# Fitting a helical minibinder to a RelE/ParE toxin

The site on this bacterial type II toxin-antitoxin system RelE/ParE family toxin posed a mixed chemical problem. Aromatic and aliphatic side chains lay among acids and bases, so a binder had to cover oily surface without stranding charged groups away from water.

Target sequence: MRIFKTKWFAREASSHGISDDELYQAIQSALQGKVVDLGGGVYKKRLNKNRDRAIILTKSAGYWFYTFLYAKQDMANINHRELMGFRELAKHYANLSEEKTTVLVKSKELVEIYDDSKK

Starting minibinder, 87 residues: NHRLRFFRALNSFARHFYRVAKAFAKKYGNDKDTKRDIRAAQIILNEAKKMAKVAAKAKGVSKEDKEEMKRASDQLEKDLKALKAAQ

Folding the sequences together gives this model.
Amino acid sequence: MRIFKTKWFAREASSHGISDDELYQAIQSALQGKVVDLGGGVYKKRLNKNRDRAIILTKSAGYWFYTFLYAKQDMANINHRELMGFRELAKHYANLSEEKTTVLVKSKELVEIYDDSKK
Amino acid sequence: NHRLRFFRALNSFARHFYRVAKAFAKKYGNDKDTKRDIRAAQIILNEAKKMAKVAAKAKGVSKEDKEEMKRASDQLEKDLKALKAAQ
Repeated sequence: MRIFKTKWFAREASSHGISDDELYQAIQSALQGKVVDLGGGVYKKRLNKNRDRAIILTKSAGYWFYTFLYAKQDMANINHRELMGFRELAKHYANLSEEKTTVLVKSKELVEIYDDSKK
Repeated sequence: NHRLRFFRALNSFARHFYRVAKAFAKKYGNDKDTKRDIRAAQIILNEAKKMAKVAAKAKGVSKEDKEEMKRASDQLEKDLKALKAAQ
């Protein structure tokens, strides 16, 4: 299983006090069904004691990308047009070659999340 | 103002994603991944622009916040034009 966050998401998560451990554990919870399936490879997940929402994209059951973060108090739901944009982004990540994935990680536009319990 | 705060998050994301999409297009040209990335960016940027109009009309929006929304809307328009030219 591989879990990534975008550079933008990493910065926003840090500012909201959301650790990589919480992001990792949230994927474990999502695999148990504790997630909102928005369709088209797009998921919405509660974070930060239910104060925040993350938009998570999947390539397959083994690949997860944290992309967008917003406060629950600021918006209850993303609208249909925004969801269409995230679905196109999900298709992008689903079709990303290993070479291009490596380029994005080396350039720090993607950051891979690891289980801190292994330290 | 909740709509203004959400707009700021969406605009910041849209600006970031625009820069990533543009950098990707420069490196790989017009392959399938790049075309899809541009389309996703266009959709997200257009929604951010619409949200700027909604946020500017919300109660309690200061003159300074309205000018922020206008500057953001103008920049989003420029970015959308740049993405259309890259297709």

All structures and outcomes here were computed by a model, and none was measured. Each candidate carried substitutions in the binder and was compared with the reference, the best design up to that point.

## Helix 1 and the edges of the site

H2M+F6D+F13W+Y28N came out far behind in the prediction. The model found no reliable placement for it, so new contacts could not be read. Binder F6 and F13 had both rested against target F68, and an acid or a larger ring may have fitted poorly there.

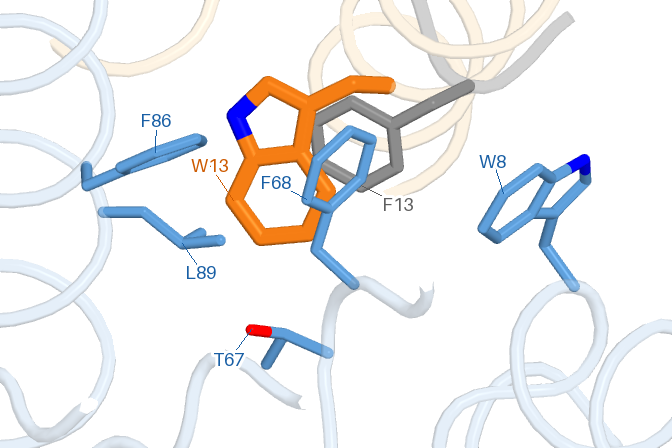
F13W beside target W8, T67, F68, F86 and L89, with the old side chain gray, the new one orange and target residues blue. In every panel, a dashed line is a polar contact in that particular model; the text counts only contacts that most of the models share.

H2R+E47F left predicted binding essentially unchanged. Binder R2 stayed against target D74 but lacked histidine's hydrogen bond to the Q73 backbone, while binder position 47 traded target R81 for E82. The start remained the reference.

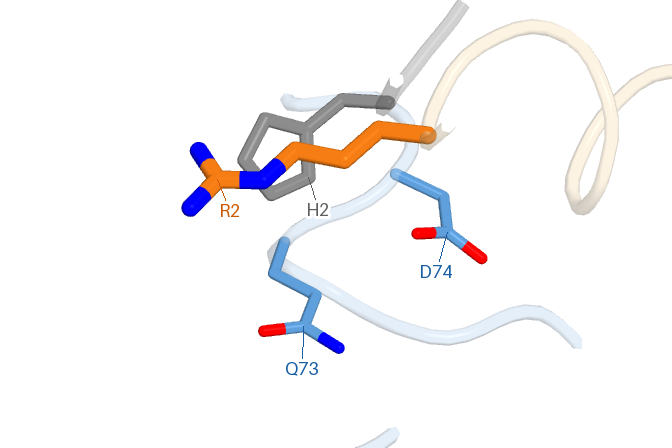
H2R beside target Q73 and D74.

K27M+D33N was predicted to be harmless, but offered no gain and was not kept. Methionine still reached target V103, whereas asparagine gave up the salt bridge to target K100. That charge pair seemed dispensable here, perhaps because binder D31 also paired with the lysine.

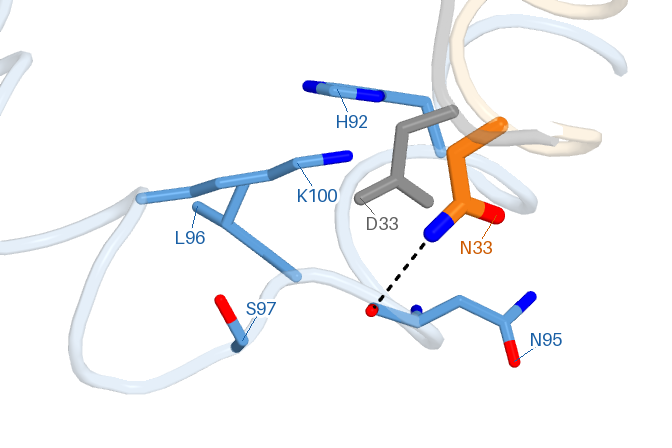
D33N with target H92, N95 and K100.

Y28E+A40L was less likely to bind, by the model. Binder position 28 lost target K100, and position 40 moved from target L89 to H92. The whole binder shifted, drawing its F6 away from target Y70 and M75, and neither substitution could be blamed alone.

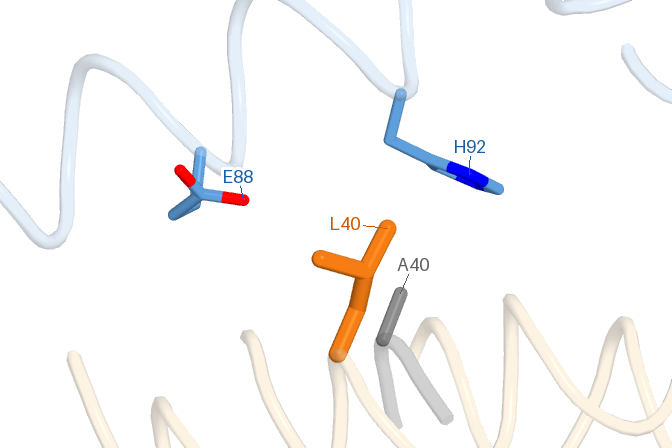
A40L near target E88 and H92, with the old binder laid onto the new pose.

## Around target W8 and F68

With H16Y+E47F, predicted binding was greatly improved, and this became the reference. Histidine had touched only target W8; tyrosine also reached T6 and K7 and hydrogen-bonded to both the backbone and side chain of target E109. Binder F47 again met target E82, as in the earlier neutral pair, so the longer, hydroxyl-tipped ring at position 16 was the likelier cause.

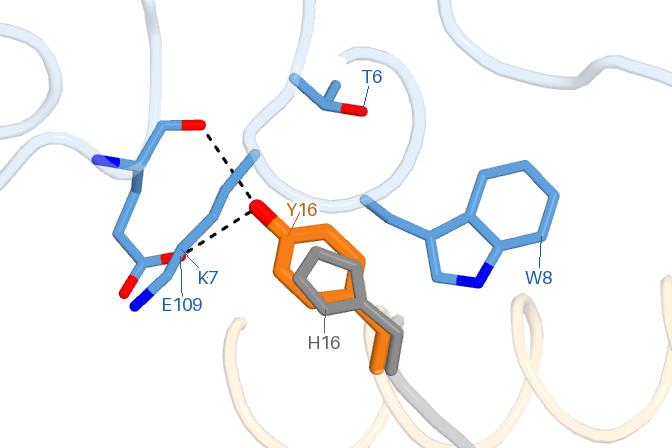
H16Y with target T6, K7, W8 and E109.

F6Y+R39K+A40L+F47E came out far ahead in the prediction, and all four were carried forward alongside Y16. Binder Y6 kept its ring against target F68, Y70 and M75 while adding a hydrogen bond to E82. Binder K39 formed a salt bridge with target E88, and the leucine extended its position's reach to target H92. The restored glutamate paired with target R81 and hydrogen-bonded to N79, despite the nearby like charge of E82. The gain may have been shared among these matches.

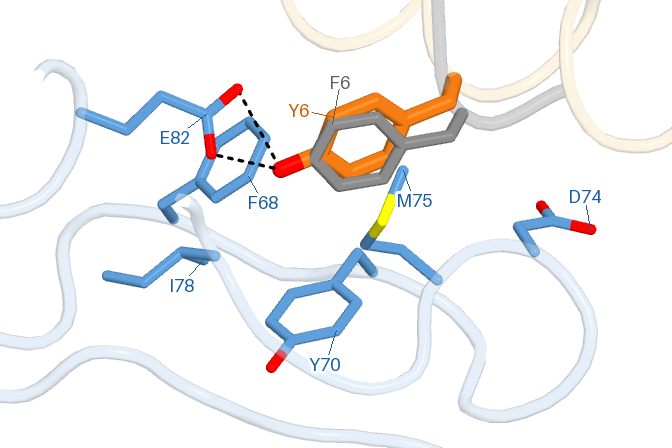
F6Y among target F68, Y70, M75 and E82.

H2R+A9K+Y16H+Y28A was predicted to be very harmful. Binder K9 gained polar bonds to the target's E12 and H16, but removing the tyrosines cost hydrogen bonds to target E99 and the E109 backbone. Those losses plausibly outweighed the new bonds.

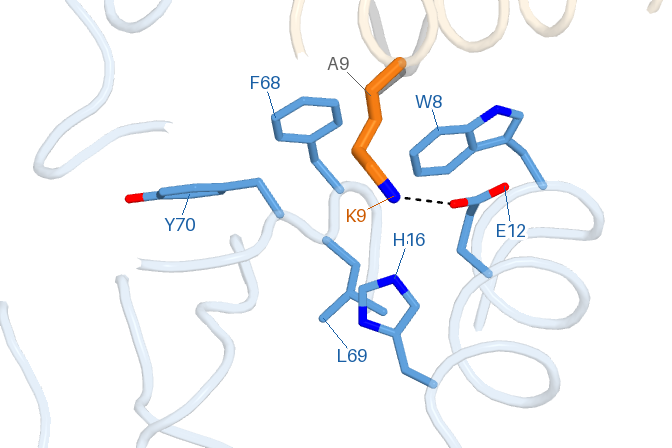
A9K near target W8, E12, H16 and F68.

Predicted binding fell sharply with Y6W+D31G+R36H+L40W. Binder W6 kept the same partners as tyrosine, including the hydrogen bond. However, binder G31 lost the salt bridge to target K100, H36 no longer reached target N95, and W40 left target L89 and H92, suggesting trouble beyond position 6.

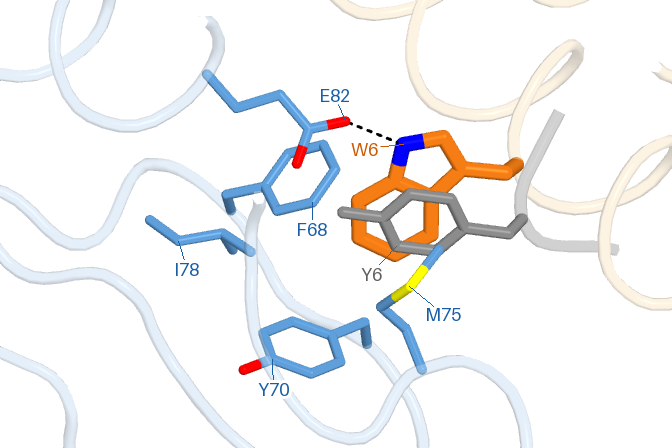
Y6W among target F68, Y70, M75 and E82.

L10M+K27Y made the design much less likely to bind, by the model. Methionine retained target F68 and added E82, but tyrosine lost lysine's contact with target V103. Binder R19 and V20 also let go of target E109, so that part of helix 1 may have loosened.

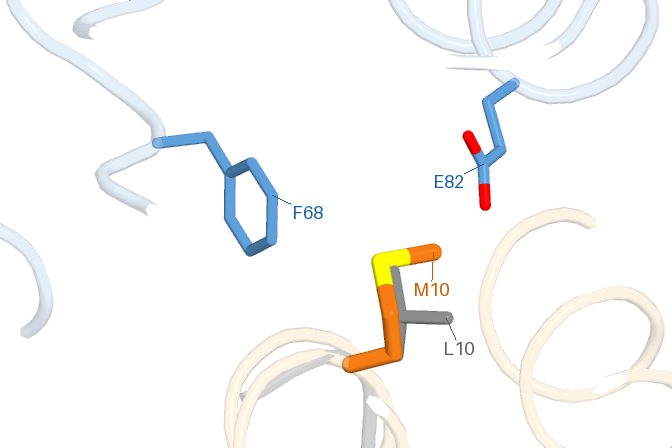
L10M beside target F68 and E82.

## The polar rim and its neighbors

K27V+R36S+I38L+K50A fell far behind in the prediction. The shorter side chains at binder positions 27 and 36 lost target V103, H92 and N95, while position 38 had no stable partner either way. Removing binder K50 from beside the like-charged target R81 apparently could not compensate.

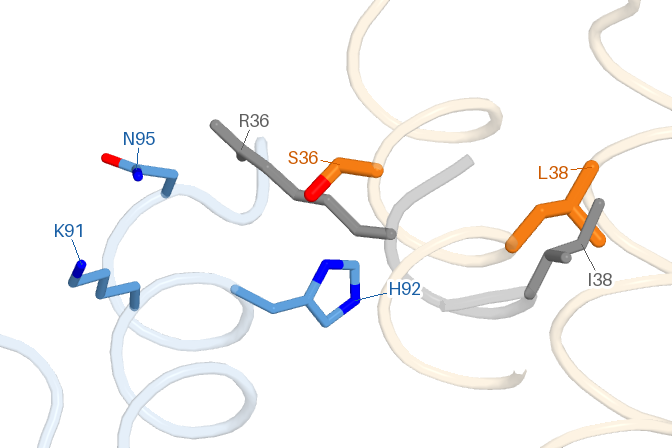
R36S and I38L, with target K91, H92 and N95.

For H2N+Y6V+F13M+I43Q, predicted binding was greatly reduced. Binder positions 6 and 13 both left target F68 as the binder shifted, with valine settling by target N79 and E82 and methionine by G85 and F86. The lost rings had probably helped hold helix 1 in register.

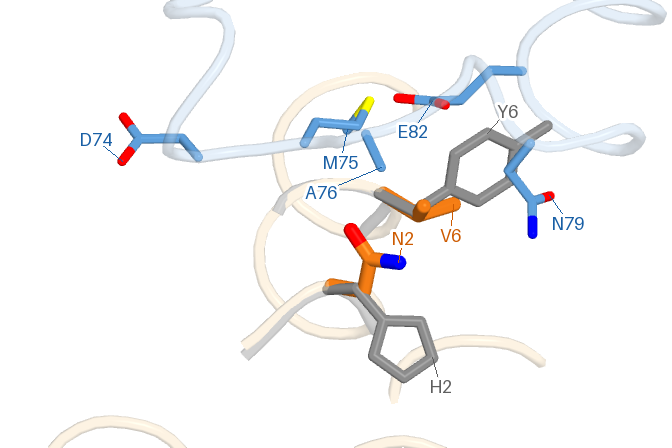
Y6V and H2N near target D74, M75, N79 and E82, with the old binder laid onto the new pose.

The model rated H2Y+D37N as very harmful. Tyrosine still touched target D74, and asparagine preserved the hydrogen bond to target H92, so local contacts explained little. Elsewhere, the salt bridge between binder R19 and target E109 disappeared.

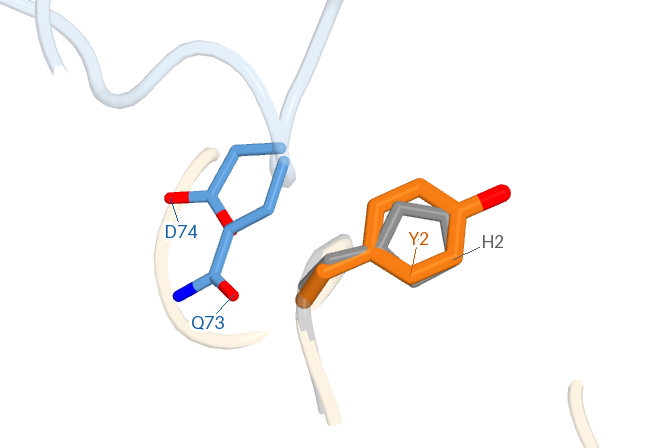
H2Y beside target Q73 and D74.

R36K+E47W was much less likely to bind in the model. Lysine did not keep arginine's contacts with target H92 and N95. Tryptophan reached target F86 but sacrificed the bonds to N79 and R81, possibly a poor exchange in this reference, although phenylalanine had been tolerated there earlier.

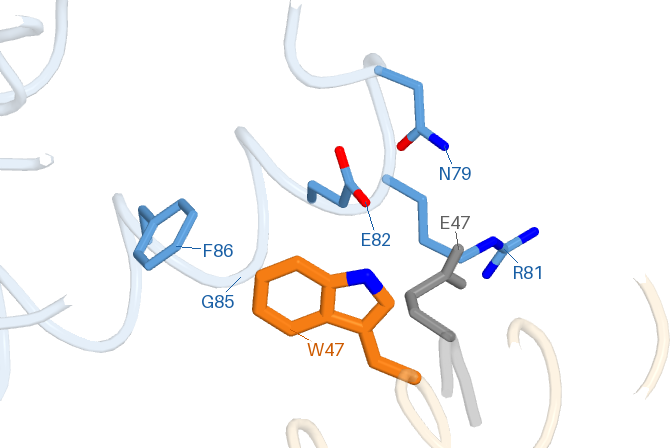
E47W with target N79, R81, E82 and F86.

R19Y+K50E strongly reduced predicted binding. Both substitutions removed positive charges from near basic target residues, which might have eased repulsion. Yet binder R19 had also formed a salt bridge with target E109, and tyrosine found no lasting partner, so the arginine may have been useful on balance.

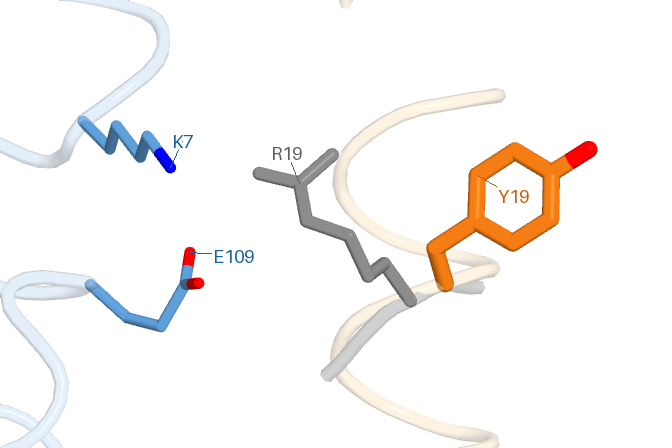
R19Y near target K7 and E109.

R5A+Y16E trailed the reference by a wide margin in the prediction. Alanine lost the salt bridge to target D74. Glutamate gained one with target R11, but it lost tyrosine's backbone hydrogen bond and set a negative charge beside target E109, a likely source of repulsion.

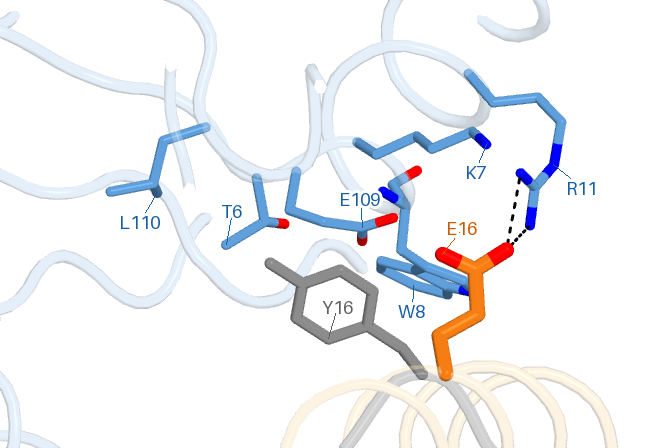
Y16E with target W8, R11 and E109.

## The hydrophobic surface under both helices

R5L+Y6F+L10A+F13L was predicted to do great harm. The polar bonds from binder positions 5 and 6 vanished, and positions 6, 10 and 13 all left target F68 as the binder moved. Every new side chain was nonpolar, which suggested that oiliness without the matching shape was insufficient.

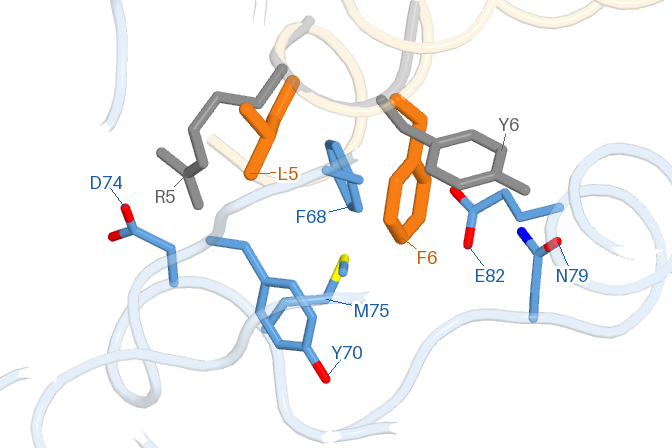
Y6F and R5L near target F68, Y70, D74 and E82, with the old binder laid onto the new pose.

Y6A+F24M came out far behind in the model. Alanine only grazed target D74 and M75 where tyrosine had lain against aromatic rings, and methionine kept target K100 and L104 but lost L96. Both patches were probably underfilled.

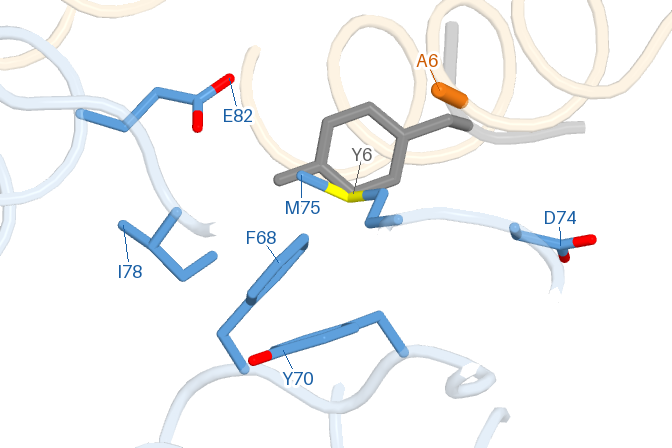
Y6A among target F68, Y70, M75 and E82.

With F24D+R36M, predicted binding dropped steeply. Aspartate lost the ring's contacts with target L96, K100 and L104, as might be expected of a short acid facing leucines. Binder M36 kept target H92 but not N95.

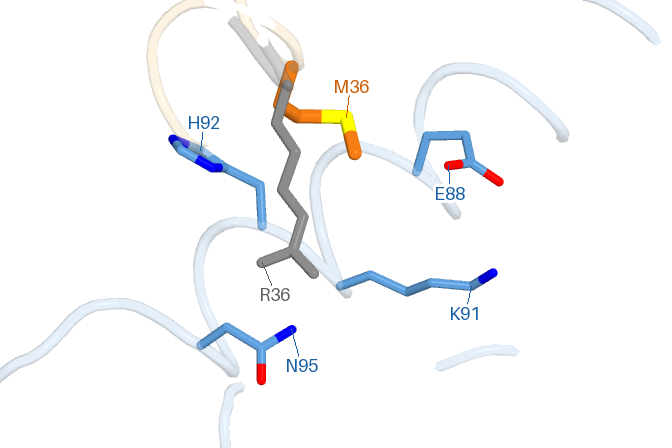
R36M near target E88, K91, H92 and N95.

R36S+I44F was predicted to be helpful and became the reference. Binder I44 had made no consistent contact in the preceding reference, whereas phenylalanine reached target G85 and F86. Glycine lacks a side chain, leaving room for a ring to lie close. Serine kept only target H92, so the ring was the likelier contributor, though it was never tested alone.

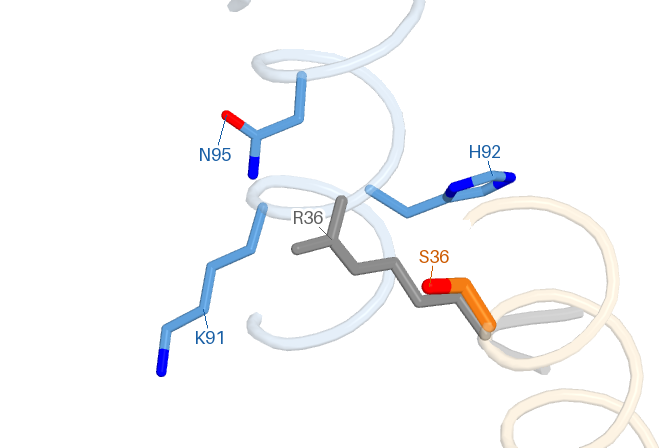
R36S near target K91, H92 and N95.

## The whole interface

The best design carried F6Y+H16Y+R36S+R39K+A40L+I44F and came out far ahead of the start in the prediction, with a confidently modelled interface.

Final sequence: NHRLRYFRALNSFARYFYRVAKAFAKKYGNDKDTKSDIKLAQIFLNEAKKMAKVAAKAKGVSKEDKEEMKRASDQLEKDLKALKAAQ

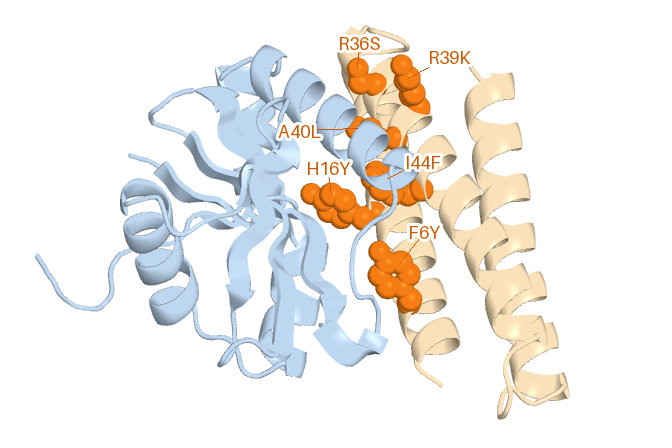
The final complex, with the target pale blue, the binder pale orange and side chains that differ from the start as orange spheres.

On binder helix 1, the predictions favored a row of aromatic side chains: tyrosines at 6 and 16, where ring contact came with hydrogen bonds to target E82 and the E109 backbone, and phenylalanines at 13 and 24, against target F68 and L104 respectively. On helix 2, they favored leucine at 40 over target L89 and phenylalanine at 44 over target G85 and F86. Around this core, they favored complementary charges, with binder R5, R19, D31, K39 and E47 facing target D74, E109, K100, E88 and R81 respectively.

Because substitutions came in groups, these preferences remained inferences. The predictions argued against shrinking the aromatic anchors, replacing them with acids, or trading rim salt bridges for bulk, and favored added size where it reached new target surface while keeping existing partners.